The target is a KTSC domain-containing protein from Paenibacillus, and the sequence shown may be just one domain of it.

Target sequence: MTIIPIISRQIAFAKFESQTGEFSVYYHTGKVENYTGFNLEDIQALWDSANRYDTLMRLTESRRLPQTTPT

The site spans strand residues I3, P5, A12, F13, K15, Y26, Y27 and G30, loop residues M1, I6, I7, H28 and A50, and helix residues W47 and R52. The binder is a 126-residue nanobody with three binding loops, CDR1 to CDR3, numbered sequentially rather than by an antibody scheme.

Starting design: QVQLVESGGGLVQAGGSLRLSCAVSGRTSSNAIFGWFRQAPGKEREFVATIFKPRGSKLYADSVKGRFTISRDTAKNMVFLQMNSLKIEDTALYYCAVLNINYDYSSGDLTYKYYWGQGTQVTVSS

Predicted structure:
């Protein structure tokens, strides 16, 4: 489990679980968005990025999942 | 709980330097993010700089890159912001902050909480 600081107006940080490829985005509002199919190369791109918010948006857009609403 | 006390603010001429200090008391998590934020009158609070506890990696807002440096003294539990080449637009109330991030073993989720200082005023004059 790895924490990646994002520190933007909307997003505080992300969590990556390397064993499952699960990636979670934690918003300042308390909202959490979950993604799958992330790998270590994606995480390295975030760490190396000059603008982590823009990189995060690019990576999550390409992995956009259908919204599942808990019932 | 975490308590934060800022110091080092003041009045400085443009082009000058100032060093802010933040005394951190209480236990921070192994995944804590330490940071400086600022708020100018009539503007939203904005990120200035952060340092990530596990790796020591630093992030800077574009507006301060190359001029400001965040650092930690782990022995003294202090966070610093060295501000060089100050501009009038750097005038703001500067806050020290910690984002504690804890893994909840029983639920498998993260819990997190912001702690904020009361702020120290930096005023840059021409």
């Amino acid at each position: 489990m790895t924490i990646i600081p994002i520190i933007s107006r909307q997003i505080a940080f992300a969590k990556f679980e390397s064993q499952t490829g699960e990636f979670s985005v934690y918003y300042h509002t308390g909202k959490v968005e979950n993604y799958t199919g992330f790998n270590l190369e994606d995480i390295q791109a975030l760490w190396d990025s000059a603008n982590r918010y823009d990189t995060l948006m690019r990576l999550t857009e390409s992995r956009r999942l259908p919204q599942t609403t808990p019932t | 709980q975490v308590q934060l006390v800022e110091s080092g603010g003041g009045l400085v001429q443009a082009g000058g330097s100032l060093r802010l200090s933040c005394a951190v008391s209480g236990r921070t998590s192994s995944n804590a993010i330490f940071g400086w934020f600022r708020q100018a009158p009539g503007k939203e609070r904005e990120f200035v700089a952060t340092i990530f506890k596990p790796r020591g990696s630093k992030l800077y807002a574009d507006s301060v890159k190359g001029r400001f440096t965040i650092s930690r003294d782990t022995a003294k539990n202090m966070v610093f912001l060295q501000m060089n080449s100050l501009k009038i637009e750097d005038t703001a109330l500067y806050y020290c902050a910690v984002l504690n991030i804890n893994y909840d073993y029983s639920s498998g989720d993260l819990t997190y909480k912001y702690y904020w200082g009361q702020g120290t005023q930096v005023t840059v004059s021409s």

Every structure and binding outcome here is a computed prediction, with no lab measurement behind it. Each variant makes one swap in the baseline, the best design so far, and is compared with it.

Q: Binder R55, in CDR2, rests against target W47. Is R55T an upgrade or a downgrade for binding?

A: Neither; it is predicted to be a sideways move, so the baseline stays. Threonine finds no lasting contact, and a salt bridge between binder E44 and target R9 also disappears. Neither lost interaction seems essential.

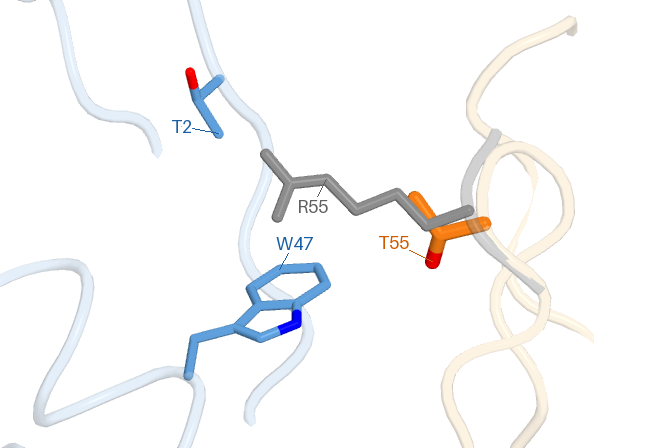
R55T near target T2 and W47, with the old side chain in gray, the new one in orange and target residues in blue. Dashes in these pictures mark polar contacts in a single prediction; only those that persist from model to model count as bonds in the text.

Q: In CDR3, binder I101 sits against target I3 and F13. Does the I101D variant bind more tightly or more loosely than the baseline?

A: More loosely, by prediction. The variant cannot be placed reliably on the target, so its contacts are unknown. Burying a charge between two greasy side chains is a likely cost.

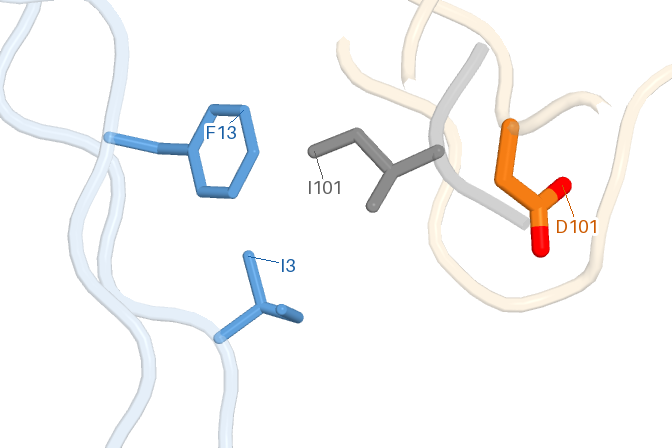
I101D laid onto the baseline pose, with target I3 and F13.

Q: Binder S57, in CDR2, only grazes target W47. Is S57L positive, negative or null for affinity?

A: Negative, the prediction says. No trustworthy binding pose emerges, though leucine may simply be too bulky for the space serine occupies.

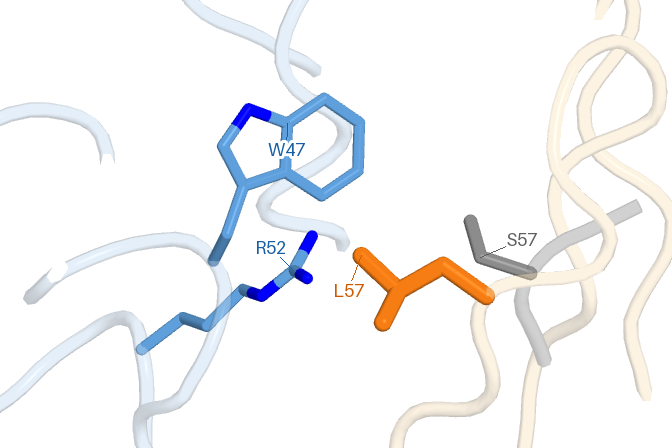
S57L beside target W47 and R52.

Q: Binder F52, in CDR2, touches target I3, P5 and W47. If the budget only covers variants that improve binding, does F52M qualify?

A: It doesn't; predicted binding goes down, and the pose becomes uncertain. Methionine is also hydrophobic, but its flexible chain probably cannot replace a broad, flat ring.

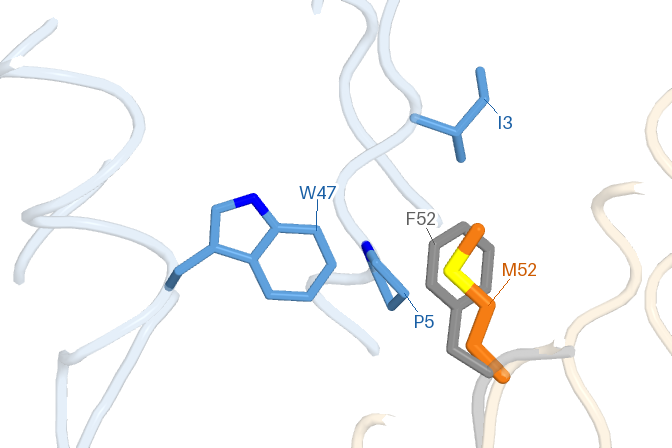
F52M laid onto the baseline pose, with target I3, P5 and W47.

Q: Binder Y112, in CDR3, lies against target F13 and Y26 and hydrogen-bonds to the backbone of target Y27. How would Y112F change the interaction?

A: It is predicted to strengthen it, and Y112F joins the baseline. The hydrogen bond goes, but the ring keeps target F13 and Y26 and adds H28 and G30. Nearby, binder D109 gains a salt bridge to target K15 and a hydrogen bond to target Y26. Dropping the hydroxyl may let the loop settle more snugly.

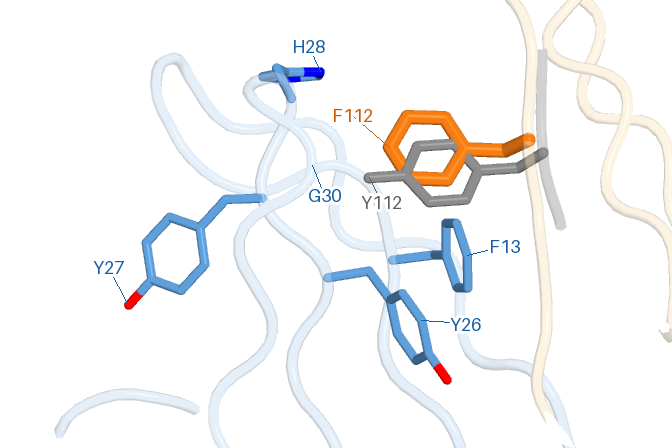
Y112F among target F13, Y26, Y27, H28 and G30.

Q: Binder F52 presents its CDR2 ring to target I3, P5 and W47. What does F52I do to recognition of the target?

A: Predicted recognition suffers badly, and there is no dependable pose to inspect. With methionine and isoleucine both falling short, this spot appears to need the ring's shape as well as its greasiness.

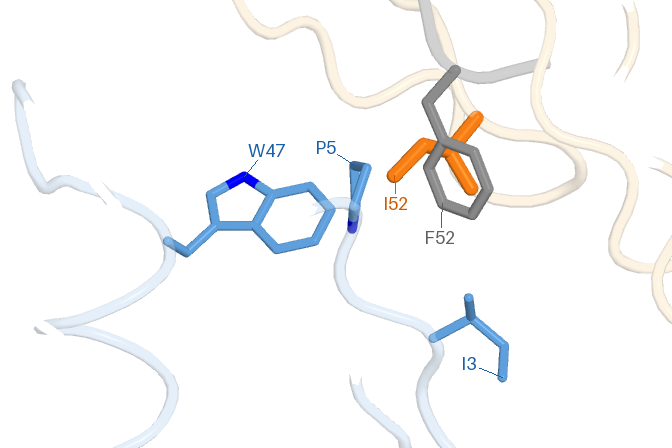
F52I with target I3, P5 and W47.

Q: Binder R55 in CDR2 leans on target W47. Is R55N an upgrade or a downgrade?

A: A predicted upgrade, and R55N is carried forward. Asparagine hardly reaches target W47, but binder S57 now hydrogen-bonds to target R52. Since threonine brings no gain here, the benefit may come from how asparagine shapes the loop rather than from just removing arginine.

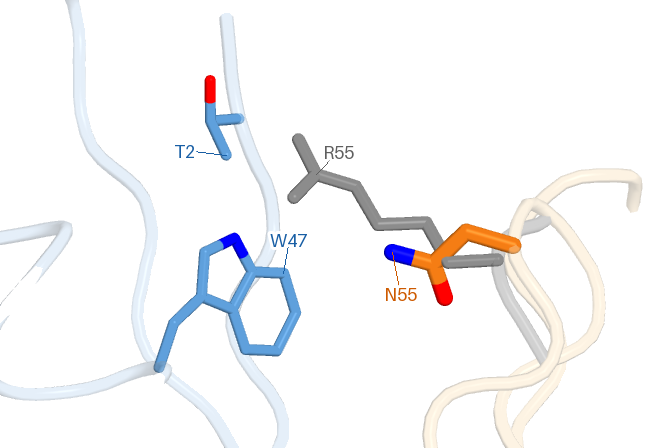
R55N near target T2 and W47.

Q: Binder T50, in CDR2, contacts target I7. How does T50Y rate for affinity: positive, negative or null?

A: Null, as computed, so threonine stays. Tyrosine keeps target I7, reaches P5 and hydrogen-bonds to R52. However, binder S57 loses its own bond to target R52, and binder L59 loses touch with target P5. The new contacts seem to replace existing ones.

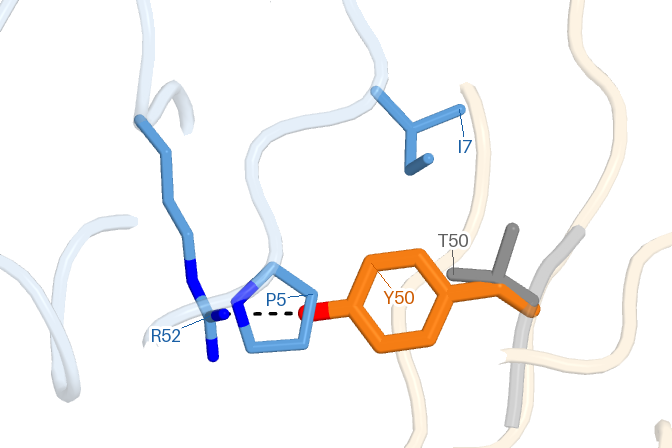
T50Y with target P5, I7 and R52.

Q: Binder I101 in CDR3 nestles against target I3 and F13. Does I101W make binding tighter or looser?

A: Far looser, according to the prediction. No reliable pose is available, but tryptophan plausibly overfills a space that suits isoleucine.

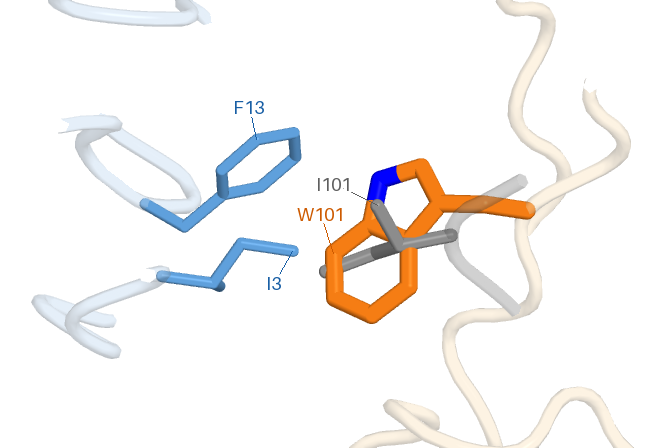
I101W laid onto the baseline pose, with target I3 and F13.

Q: Binder L59, in CDR2, touches target P5, I7 and R52. Is L59Q positive, negative or null for affinity?

A: Null is the prediction, and the baseline keeps leucine. Glutamine holds on to target R52 alone, which suggests that this position's contacts with P5 and I7 contribute little.

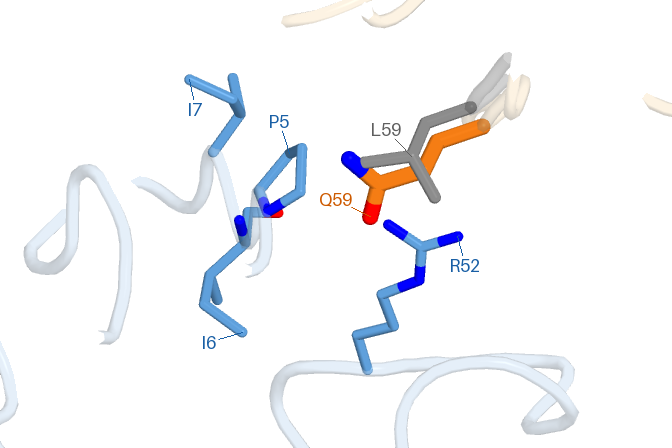
L59Q beside target P5, I6, I7 and R52.

Q: I101V shortens the binder's CDR3 side chain that meets target I3 and F13. Does it qualify for a budget reserved for better binders?

A: It doesn't; predicted binding is flat, and isoleucine stays. Valine keeps both contacts. Set beside aspartate and tryptophan, this points to a preference for a compact, nonpolar side chain.

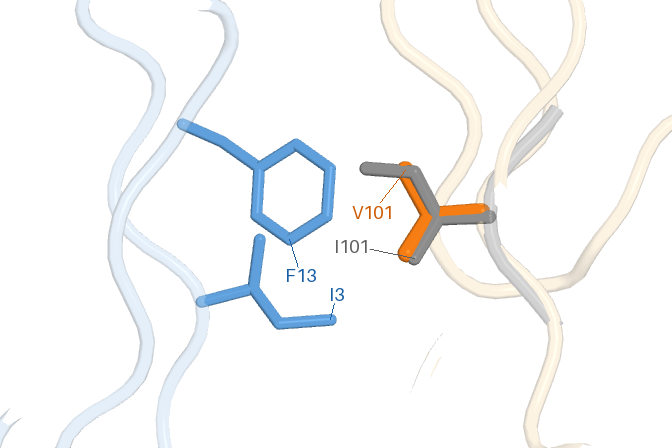
I101V with target I3 and F13.

Q: Binder T50 in CDR2 sits against target I7. How would T50W change the interaction?

A: It is expected to weaken it. Tryptophan touches target P5, I7 and R52, while binder L59 loses target P5. It lacks tyrosine's hydrogen bond to target R52, and its larger ring may crowd its neighbours. Touching more of the target does not guarantee a better fit.

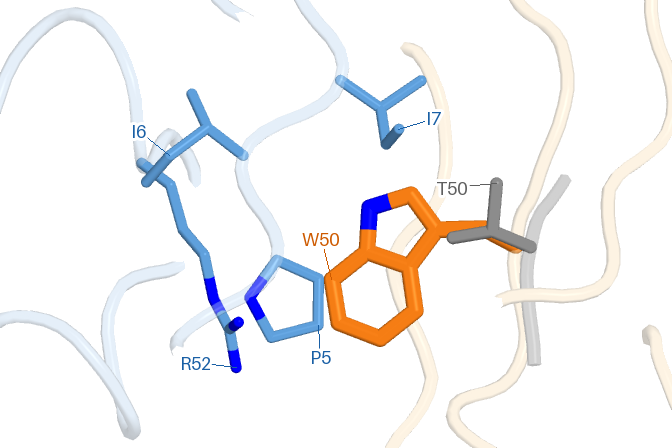
T50W among target P5, I6, I7 and R52.

Q: Binder D109, in CDR3, forms a salt bridge with target K15 and both touches and hydrogen-bonds to target Y26. How does D109V affect recognition?

A: Modelled recognition suffers. Valine makes no stable contact with the target. Its side chain has neither a charge nor a hydrogen-bond acceptor, which probably explains the loss.

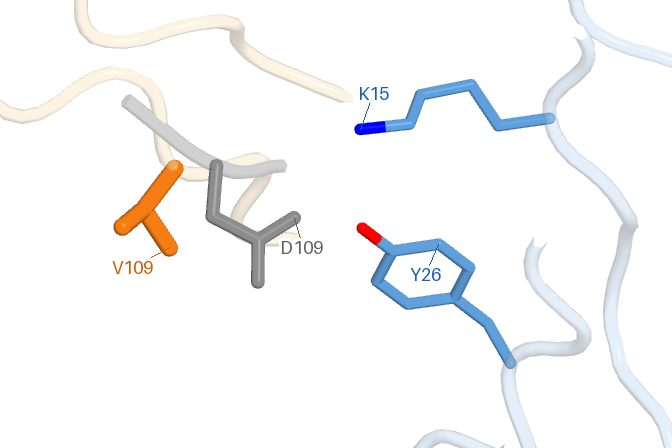
D109V beside target K15 and Y26.

Q: Binder S57 in CDR2 hydrogen-bonds to target R52 in this baseline. Is S57T an upgrade or a downgrade?

A: A predicted downgrade. Threonine rests on target W47 and gives up the bond to R52. Along with the leucine result, this suggests little room for anything larger than serine.

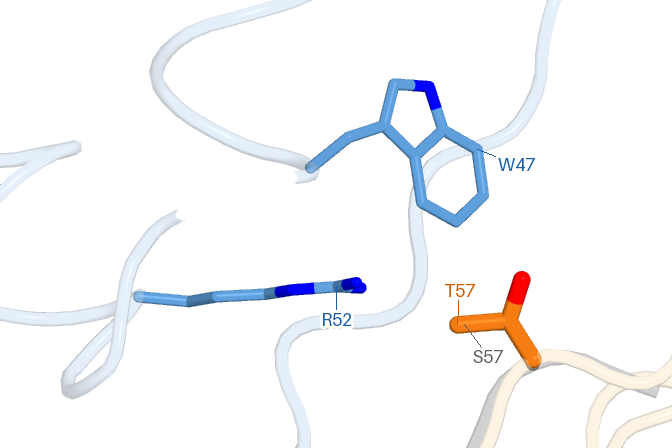
S57T with target W47 and R52.

Q: Binder N31, in CDR1, contacts target I3. Does N31Y bind more tightly or more loosely than the baseline?

A: Neither; it is predicted to bind about as well, and the swap is not kept. Tyrosine retains target I3 and adds M1, but a contact at the tip of the chain may be too mobile to matter.

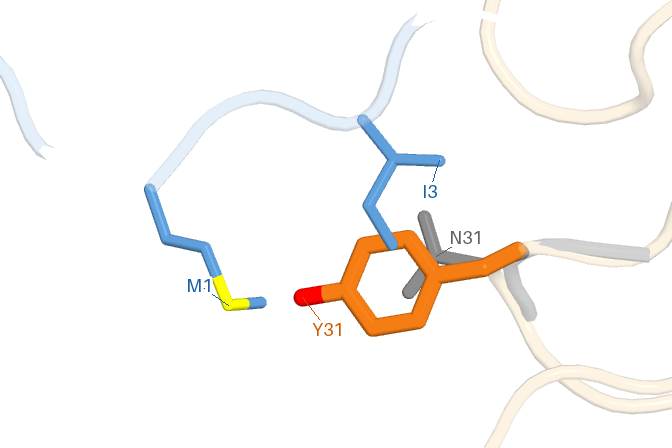
N31Y near target M1 and I3.

Q: T50E swaps the binder's CDR2 threonine, next to target I7, for glutamate. Is that positive, negative or null for affinity?

A: Strongly negative, by prediction. Glutamate still touches target I7, and binder F112 gains target A12 and Y27, but binder D109 loses its salt bridge to target K15 and its hydrogen bond to Y26. A charge on this hydrophobic patch is probably costly and may shift the wider interface.

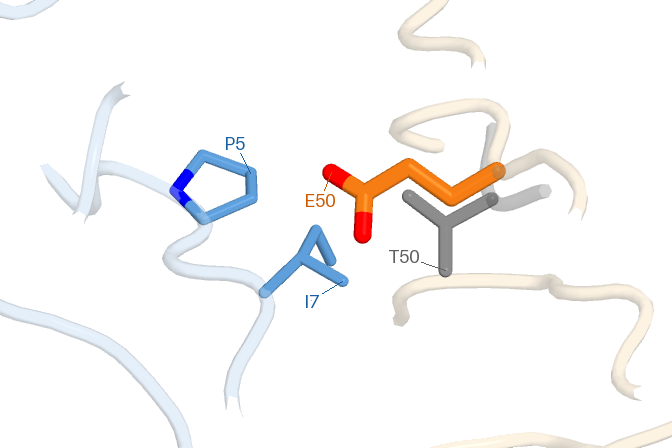
T50E with target P5 and I7.

Q: Binder Y114, in CDR3, lies against target H28 and hydrogen-bonds to it. If only improved binding earns a place, does Y114W qualify?

A: It qualifies; predicted binding goes up, and Y114W enters the baseline. Tryptophan loses the hydrogen bond but stays against target H28 and also reaches I7. Covering more hydrophobic surface likely outweighs the lost bond.

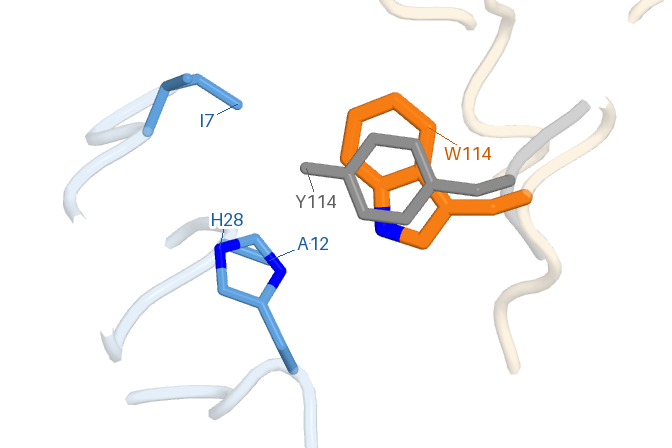
Y114W with target I7, A12 and H28.

The best design overall is R55N/Y112F/Y114W. It is predicted to bind far better than the starting design, with moderate confidence in its modelled interface.

Final design: QVQLVESGGGLVQAGGSLRLSCAVSGRTSSNAIFGWFRQAPGKEREFVATIFKPNGSKLYADSVKGRFTISRDTAKNMVFLQMNSLKIEDTALYYCAVLNINYDYSSGDLTFKWYWGQGTQVTVSS

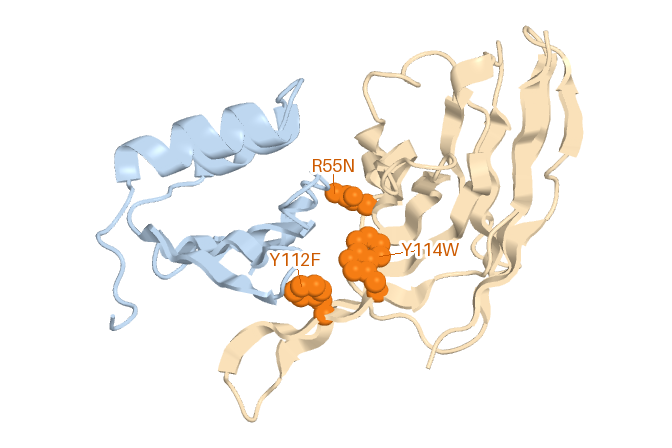
The whole final complex, with the target in pale blue, the binder in pale orange and the side chains changed by R55N/Y112F/Y114W as orange spheres.

The predictions favor a binder that covers the target's hydrophobic I3, P5, I7 and F13 with closely fitting side chains. That means keeping the phenylalanine ring at binder position 52 and a compact isoleucine or valine at 101. Around target H28, they favor phenylalanine at binder 112 and tryptophan at 114, each trading a hydrogen bond for broader packing.

The favored polar contacts are binder D109 with target K15 and Y26, and the small binder S57 with target R52, a bond that appears with asparagine at binder 55. Binder positions 31 and 59 look more forgiving, and 50 accepts threonine or tyrosine. The swaps to avoid, by these predictions, put a negative charge or a tryptophan at binder 50 or 101, enlarge S57, remove the ring of F52 or strip the charge from D109.